# Substitutions in an antibody Fv against an SH3b domain-containing protein

The target is an SH3b domain-containing protein from Streptomyces termitum.

Target sequence: MAVKYYPVAPGYRLNVRSGPGTHYPVVRVLAEGATVPVHCQKPGEWVTGPYGTSCVWDSIGAGQYVSDSYVRTGSDGYVAPRCA

Starting Fv, with each chain numbered sequentially: VH: EVKLHQSGAELVNPGASVKISCKAPGYTSSKLYIEWVKQRPGHGLEWIGEIFVRNGVTNYNEKFKDKATFTADTSSNTAYMQLSSLTSDDSAVYYCAKDFIAYWGQGTTVTVSS VL: DIELTQSPSSMYASLGERVTITCKASQDIYSLLNWFQQKPGKSPKTLIYHTDDLKDGVPSRFSGSGSGQDYSLIISSLEFEDMGIYYCLQFYSTLKTFGGGTKLELK

This is the structural model for those sequences.
Amino acid sequence: MAVKYYPVAPGYRLNVRSGPGTHYPVVRVLAEGATVPVHCQKPGEWVTGPYGTSCVWDSIGAGQYVSDSYVRTGSDGYVAPRCA
Amino acid sequence: EVKLHQSGAELVNPGASVKISCKAPGYTSSKLYIEWVKQRPGHGLEWIGEIFVRNGVTNYNEKFKDKATFTADTSSNTAYMQLSSLTSDDSAVYYCAKDFIAYWGQGTTVTVSS
Amino acid sequence: DIELTQSPSSMYASLGERVTITCKASQDIYSLLNWFQQKPGKSPKTLIYHTDDLKDGVPSRFSGSGSGQDYSLIISSLEFEDMGIYYCLQFYSTLKTFGGGTKLELK
């Protein structure tokens, strides 16, 4: 399956964490208008963002996670495989 | 699959306003955007803008920001587009859509009388 | 604004022919591109989502490909029911834009 890209909620900068929670270090910050590849998704810390409260985190690369509550996937559920 | 259902055709006078509805019954995601598209015969498709139904936040194509006004009713997953100060250039078929224009409503024809 | 240039603007093809319609974006859109078919008097019908995801109920003779700025819709063997106008849409930008359309007619 080819990896699909999804945009971050319009108007938001977004911290990329080294793991699925806000207690993990920020490894980079995505600028407004960013689009991310969602490789896999897994549960982590509950985060409230523009799309509501979610425990789903999106892996956008090795050691790179963003909260799904900021990603416009069109679904509250998983749109990519569960991370191993 | 959730289908989009639009209100019926409108025949209106120049200078009047019209309000078109778009319903997404049974949609359960908190990420519902309703998007609006204009098509004049022979003139292709133009994205008018979108509304995030959950909280009413809008994004307008600058071309239409003084023509179209979006509202939404979160409890019924219904979005509305009001077109104001109608002219013959506003005669078109208007579509609603969701999921990055992956699903289309049936269209609402607006005819502005001369 | 991200411009989408479709080619050709119109074409004639015979039943059974392989048809390729292209959509070129003015910048990288990261495969955030859909394809639609519209028949006279009907609303558009989504054929391909996200460059290459065939929508349910769309015949397997339709496929999509591309990356970066260059995208294609392919009909492997044209059928009578495939007449109509085909559009691409990019949704990388908040401001969504459509290609100008490709009218497909049978010889």

Nothing here has been assayed: all structures and effects on binding are model predictions.

## Heavy Y33E

Heavy Tyr33, in CDR-H1, hydrogen-bonds to target Tyr51 and rests against both Tyr51 and Arg72. With Y33E, predicted affinity falls far below that of the starting design. No reliable binding pose emerges. Glutamate could in principle pair with Arg72, but it probably cannot replace the ring's broad surface.

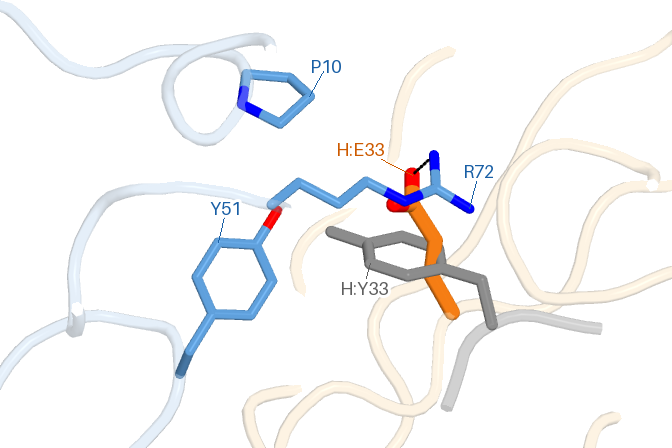
Heavy Y33E near target Pro10, Tyr51 and Arg72, with the old side chain gray, the new one orange and target residues blue. Only one of the repeated predictions is pictured each time, with dashes for its possible hydrogen bonds; the discussion ignores those that don't recur across predictions.

## Heavy S29I

Heavy Ser29, also in CDR-H1, hydrogen-bonds to target Asp76. The S29I form is predicted to grip the target much less tightly. Its placement is uncertain, but isoleucine has no hydroxyl to offer the carboxylate and may be too bulky here.

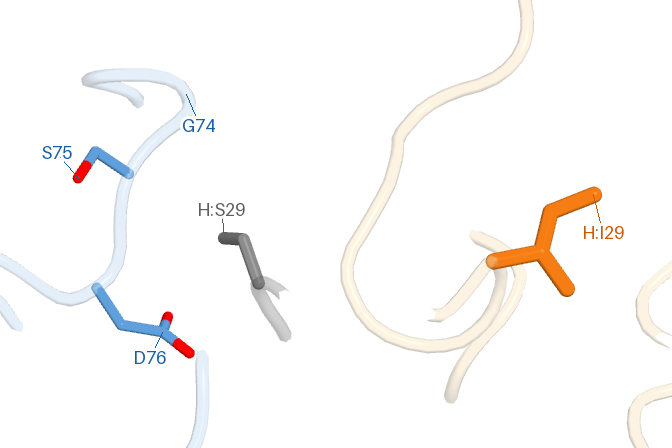
Heavy S29I overlaid on the earlier pose, beside target Gly74, Ser75 and Asp76.

## Light L32Q

Light Leu32, in CDR-L1, lies against target Tyr5. With L32Q, the modelled complex strengthens, and this becomes the working design.

Glutamine keeps the Tyr5 contact. Meanwhile light Tyr30 loses its contact with Tyr5, and light His50 and Asp52 lose a backbone hydrogen bond and a salt bridge, respectively, to target Lys4. The contacts do not explain the gain, though an amide may suit a partly exposed site.

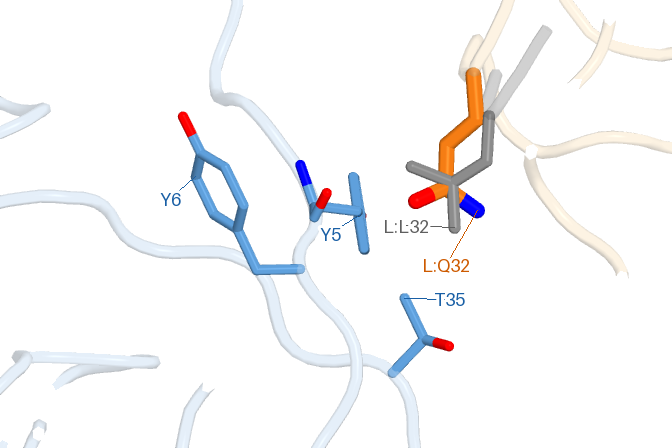
Light L32Q with target Tyr5, Tyr6 and Thr35.

## Heavy D99Q

Heavy Asp99, in CDR-H3, only grazes target Gly74. The predicted grip of the D99Q variant neither tightens nor loosens appreciably. Glutamine makes fuller contact with Gly74, which apparently adds little, so Asp99 stays.

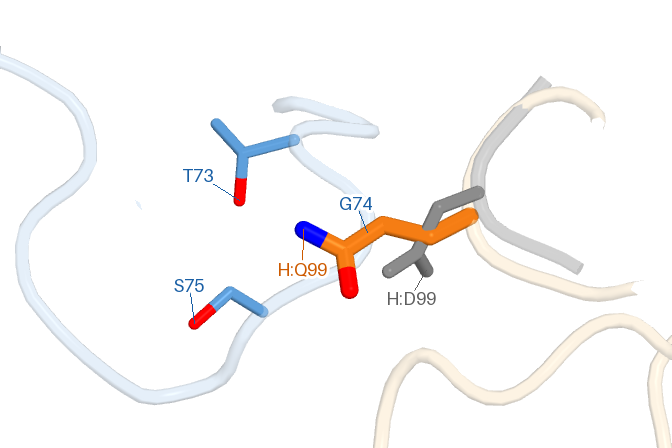
Heavy D99Q with target Thr73, Gly74 and Ser75.

## Light H50M

Light His50, in CDR-L2, currently leans on target Lys4. In the H50M variant, predicted recognition is poorer than in the working design. Methionine touches Lys4 and Tyr6 and makes a backbone hydrogen bond to Lys4, while light Tyr30 regains target Tyr5. These additions do not account for the decline; perhaps the compact polar ring fits better than a flexible chain.

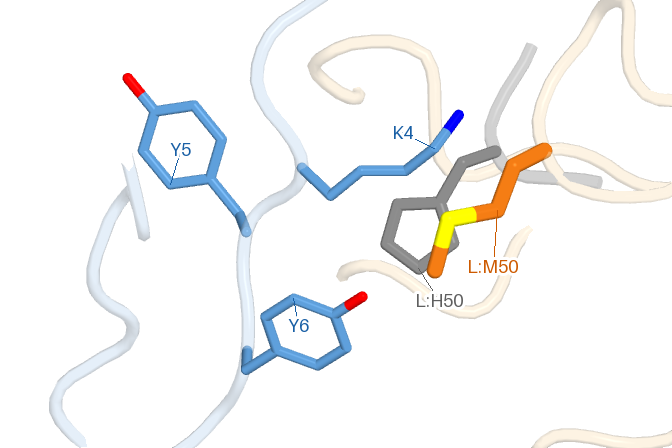
Light H50M with target Lys4, Tyr5 and Tyr6.

## Heavy S30H and light S31N

Heavy Ser30 hydrogen-bonds to the backbone of target Tyr51 and holds Asp76 through both side chain and backbone. Light Ser31 has no stable contact. For this pair, predicted affinity improves, and both substitutions enter the working design.

Heavy His30 gives up the Tyr51 bond but keeps the Asp76 bonds and also lies against that residue. Light Asn31 brushes target Ala2 and Val3, and light Asp52 now meets Ala2. Extra coverage at either site could be responsible.

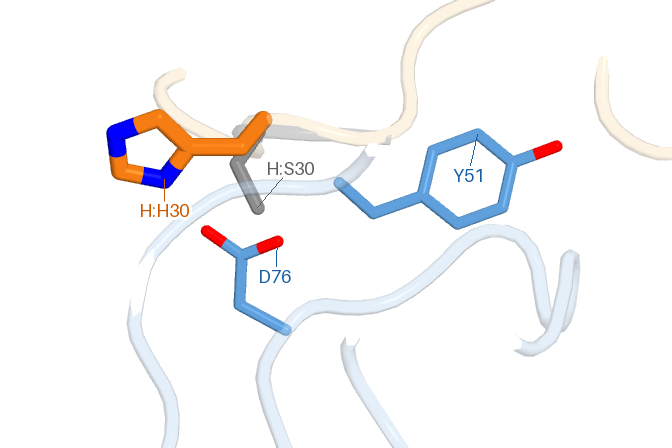
Heavy S30H with target Tyr51 and Asp76.

## Heavy H30K

Heavy His30 now supplies those hydrogen bonds and the packing at target Asp76. The H30K form is expected to grip about as tightly. Lysine keeps the backbone bond and packing but exchanges the side-chain bond for one to the backbone of target Thr53. That looks like an even trade, and His30 remains.

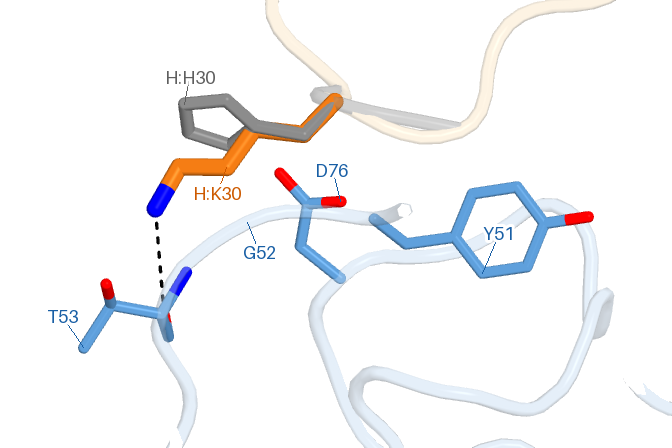
Heavy H30K with target Tyr51, Gly52, Thr53 and Asp76.

## Heavy H30D/Y33E/F52W/F100I

On the target, heavy His30 holds Asp76, Tyr33 spans Tyr51 and Arg72, Phe52 (CDR-H2) meets Tyr51, and Phe100 (CDR-H3) covers Tyr6, Pro7 and Arg72. With all four replaced, the modelled complex weakens sharply and has no dependable pose. Y33E, already damaging alone, could be enough, so the others cannot be judged separately.

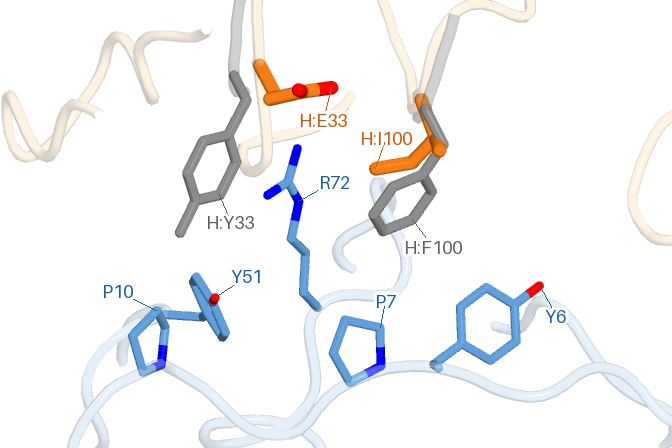
Heavy F100I and Y33E overlaid on the earlier pose, with target Tyr6, Pro7, Pro10, Tyr51 and Arg72.

## Heavy F100Y

Heavy Phe100 sits against target Tyr6, Pro7 and Arg72. The predicted grip of the F100Y variant loosens. Tyrosine adds hydrogen bonds to the side chain and backbone of Arg72, and heavy His30 reaches target Gly52, but the Pro7 contact disappears. The new bonds may not repay that loss and the cost of stripping water from a hydroxyl.

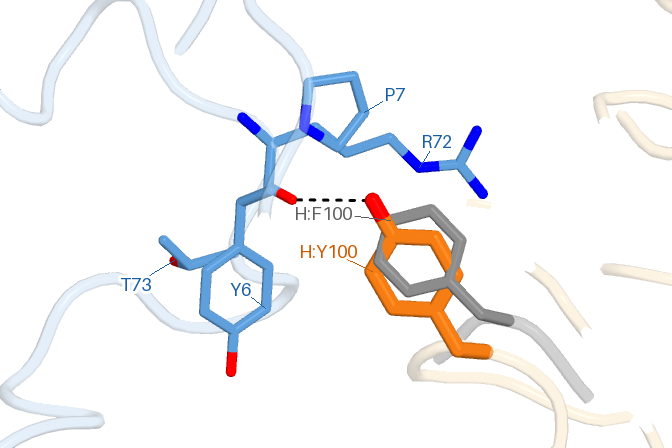
Heavy F100Y with target Tyr6, Pro7, Arg72 and Thr73.

## Heavy Y33T/E35Y/F100A and light H50V

Heavy Tyr33 and Phe100 both contact target Arg72, which heavy Glu35 only skims. Light His50 touches target Lys4 and Tyr6 and hydrogen-bonds to the Tyr5 backbone. In this variant, predicted recognition is far poorer, and the binder cannot be placed with confidence. Shrinking three ring side chains plausibly hollows out the interface, though no single substitution can be blamed.

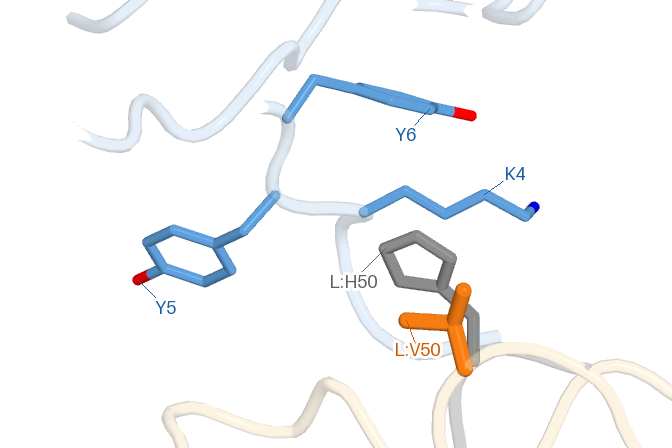
Light H50V overlaid on the earlier pose, with target Lys4, Tyr5 and Tyr6.

## Heavy Y33E on the updated design

Heavy Tyr33 still engages target Tyr51 and Arg72 as it did at the start. With Y33E, predicted affinity drops steeply against the working design. The pose is again unresolved, suggesting that the gains elsewhere do not make this tyrosine dispensable.

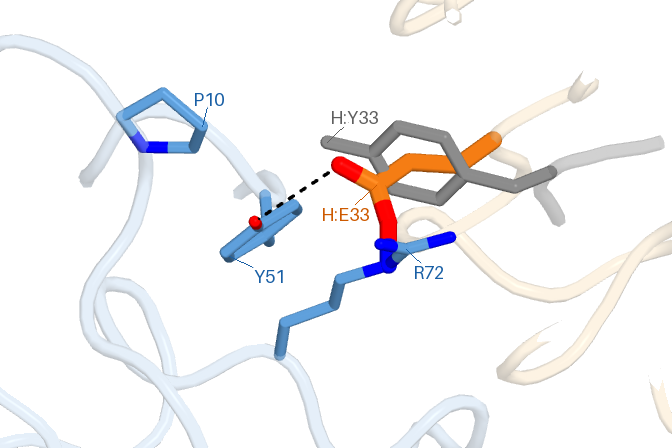
Heavy Y33E on the updated design, with target Pro10, Tyr51 and Arg72.

## Heavy S29N/K31R/Y33N and light Y30N

Heavy Ser29 bonds to target Asp76, heavy Tyr33 meets Tyr51 and Arg72, and light Tyr30 touches Tyr5. Heavy Lys31 nestles against target Tyr51, Gly74 and Ser75, forms a salt bridge with Asp68, and hydrogen-bonds to Thr73 and the backbones of Asp68, Val71 and Ser75.

This form is predicted to grip far less tightly and yields no trustworthy pose. Arginine keeps the charge but may not fit a site arranged around lysine's small ammonium group. Losing Tyr33 could equally explain the result.

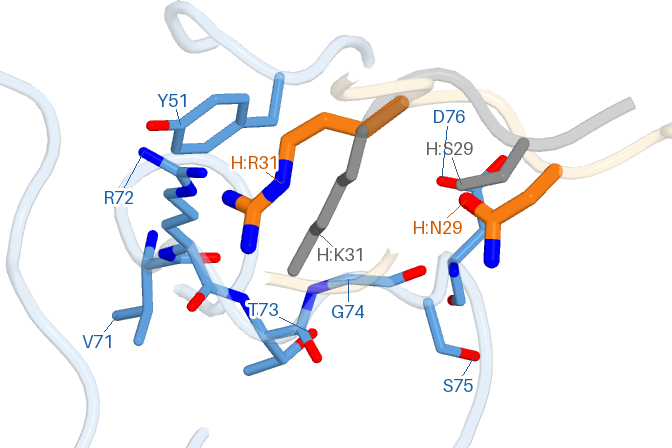
Heavy K31R and S29N overlaid on the earlier pose, with target Tyr51 and the stretch from Val71 to Asp76.

## Heavy Y33D

Heavy Tyr33 offers a hydroxyl to target Tyr51 and a ring to both Tyr51 and Arg72. With Y33D, the modelled complex weakens greatly.

Aspartate does form a salt bridge with Arg72, but it abandons Tyr51. Heavy Phe52 picks up target Pro10 and Arg72, heavy His30 picks up Gly52, and light Asp52 loses Ala2. As with glutamate, a complementary charge seems a poor replacement for the tyrosine.

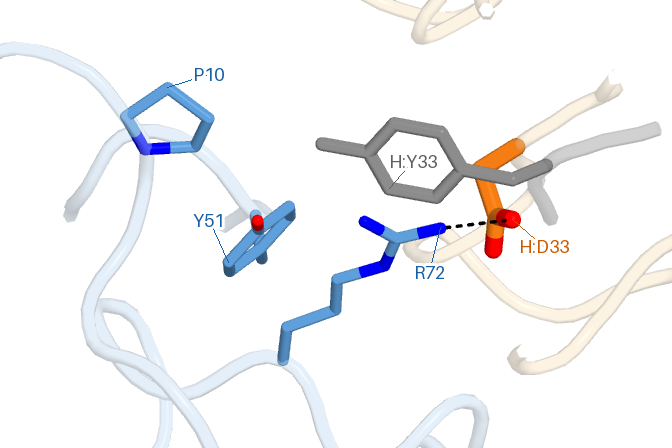
Heavy Y33D with target Pro10, Tyr51 and Arg72.

## Heavy F52I

Heavy Phe52 rests against target Tyr51. The predicted grip of the F52I variant loosens severely, leaving its position on the target unclear. Isoleucine is also hydrophobic, so the flat shape or reach of the ring is probably what matters.

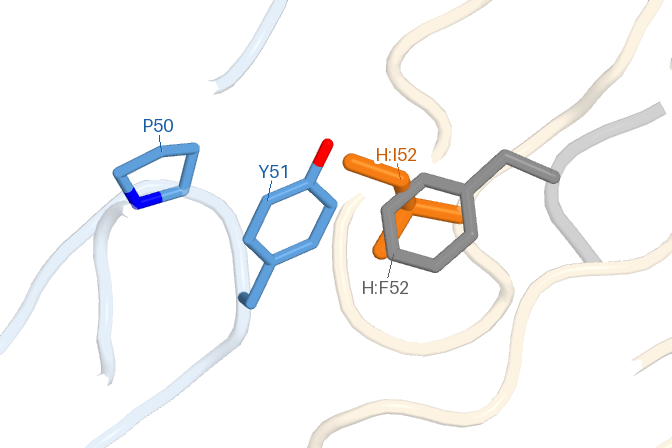
Heavy F52I with target Pro50 and Tyr51.

## Light K96R

Light Lys96, in CDR-L3, puts a positive charge near target Arg72. In the K96R variant, predicted recognition is improved, making it the working design. The like charges remain close, so the contacts give no explanation. Arginine's more diffuse charge may be easier to accommodate.

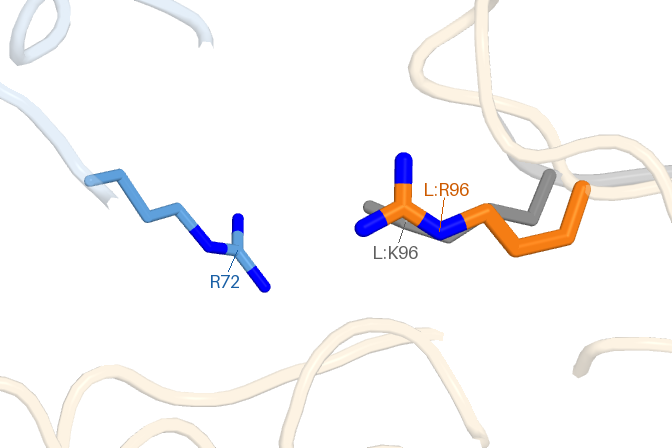
Light K96R with target Arg72.

## Heavy H30S and light Y30E/N31I/Q32I

Heavy His30 now touches target Tyr51 and Gly52 as well as holding Asp76. Light Tyr30 and Gln32 contact target Tyr5, and light Asn31 hydrogen-bonds to the Val3 backbone. For this set, predicted affinity is greatly diminished, with no credible pose. Heavy Ser30 was tolerated at the start, which casts suspicion on the rewritten CDR-L1 without singling out a residue.

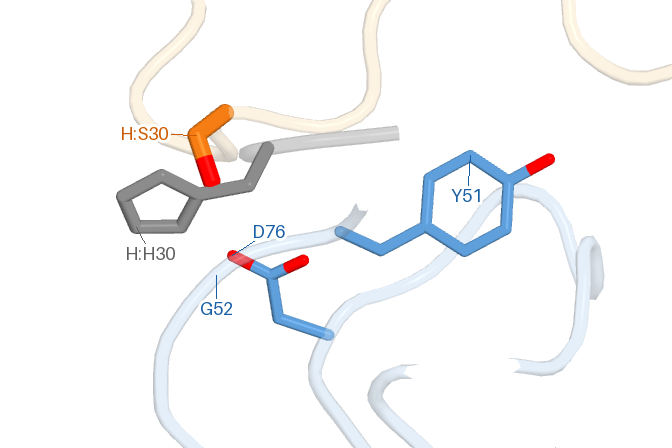
Heavy H30S overlaid on the earlier pose, with target Tyr51, Gly52 and Asp76.

## Heavy S29D and light D52S

Heavy Ser29 hydrogen-bonds to target Asp76. Light Asp52, in CDR-L2, contacts target Met1 and Ala2 and bonds to the Ala2 backbone. This form is expected to grip much less tightly.

Heavy Asp29 touches Ser75 and Asp76 and bonds to the Asp76 backbone, but it brings two negative charges together. Light Ser52 scarcely reaches Ala2, and light Asp53 loses Met1. Repulsion and a looser hold on the target's N-terminal end may both contribute.

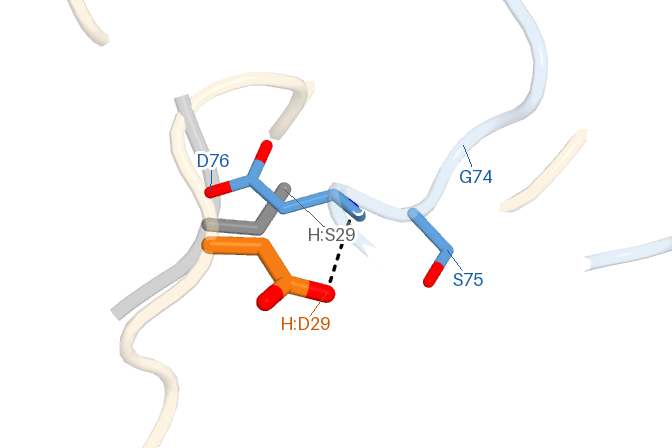
Heavy S29D with target Gly74, Ser75 and Asp76.

## Heavy H30K/E35Y and light Y30L/K55M

Heavy His30 contacts target Tyr51, Gly52 and Asp76, and heavy Glu35 now forms a salt bridge with Arg72. Light Tyr30 touches target Tyr5, while light Lys55 has no lasting contact. With these four substitutions, the modelled complex strengthens, and all are kept.

Heavy Lys30 bonds to the Thr53 backbone and stays on Asp76, and heavy Tyr35 hydrogen-bonds to Arg72. Light Leu30 retains Tyr5, and light Met55 stays clear of the target. Heavy Tyr27 gains a bond to Asp76, and light His50 and Asp52 recover their links to target Lys4. Heavy Lys31 loses its Ser75 backbone bond, and light Asp53 loses packing with Met1 and Lys4. H30K alone was roughly neutral earlier, so the gain may come from the other substitutions or from the combination.

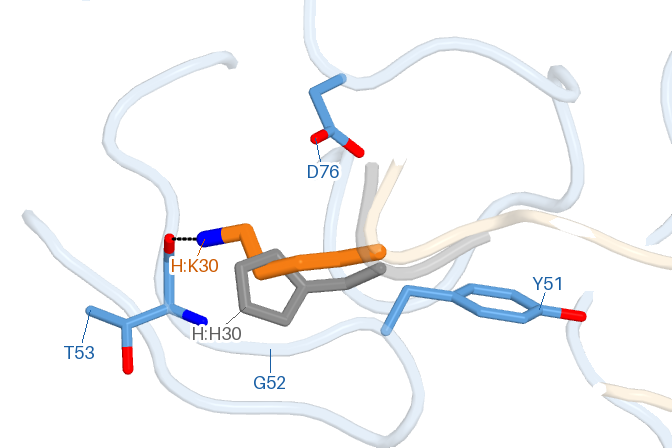
Heavy H30K with target Tyr51, Gly52, Thr53 and Asp76.

## What this target wants from a binder

The best design carries heavy S30K/E35Y and light Y30L/S31N/L32Q/K55M/K96R. It is predicted to bind far better than the starting Fv, with a confidently modelled interface.

Final Fv: VH: EVKLHQSGAELVNPGASVKISCKAPGYTSKKLYIYWVKQRPGHGLEWIGEIFVRNGVTNYNEKFKDKATFTADTSSNTAYMQLSSLTSDDSAVYYCAKDFIAYWGQGTTVTVSS VL: DIELTQSPSSMYASLGERVTITCKASQDILNQLNWFQQKPGKSPKTLIYHTDDLMDGVPSRFSGSGSGQDYSLIISSLEFEDMGIYYCLQFYSTLRTFGGGTKLELK

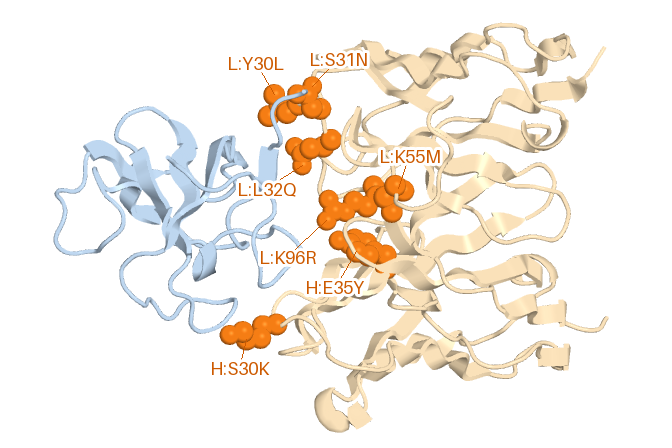
The final complex, with the target pale blue, the binder pale orange and side chains that differ from the start as orange spheres.

The predictions favor aromatic rings around target Tyr51 and Arg72: tyrosine at heavy 33 and phenylalanine at heavy 52 and 100. Heavy Glu50 and Tyr35 give Arg72 polar partners, and arginine is preferred to lysine at nearby light 96. Heavy Lys31 appears to anchor the site around target Asp68, although it was never changed alone. Beside target Asp76, the models favor a small hydrogen-bond donor at heavy 29 and accept histidine or lysine at heavy 30.

Along the target's N-terminal stretch, the favored light chain has Gln32 against Tyr5, Asn31 at the Val3 backbone, His50 beside Lys4 and Tyr6, and Asp52 and Asp53 paired with Lys4. Either tyrosine or leucine at light 30 can cover Tyr5.

The predictions argue against acids at heavy 33, isoleucine at heavy 29 or 52, tyrosine at heavy 100, methionine at light 50, and probably a negative charge next to target Asp76. An added hydrogen bond or salt bridge does not reliably raise predicted affinity, especially when it costs the packing of a well-seated ring.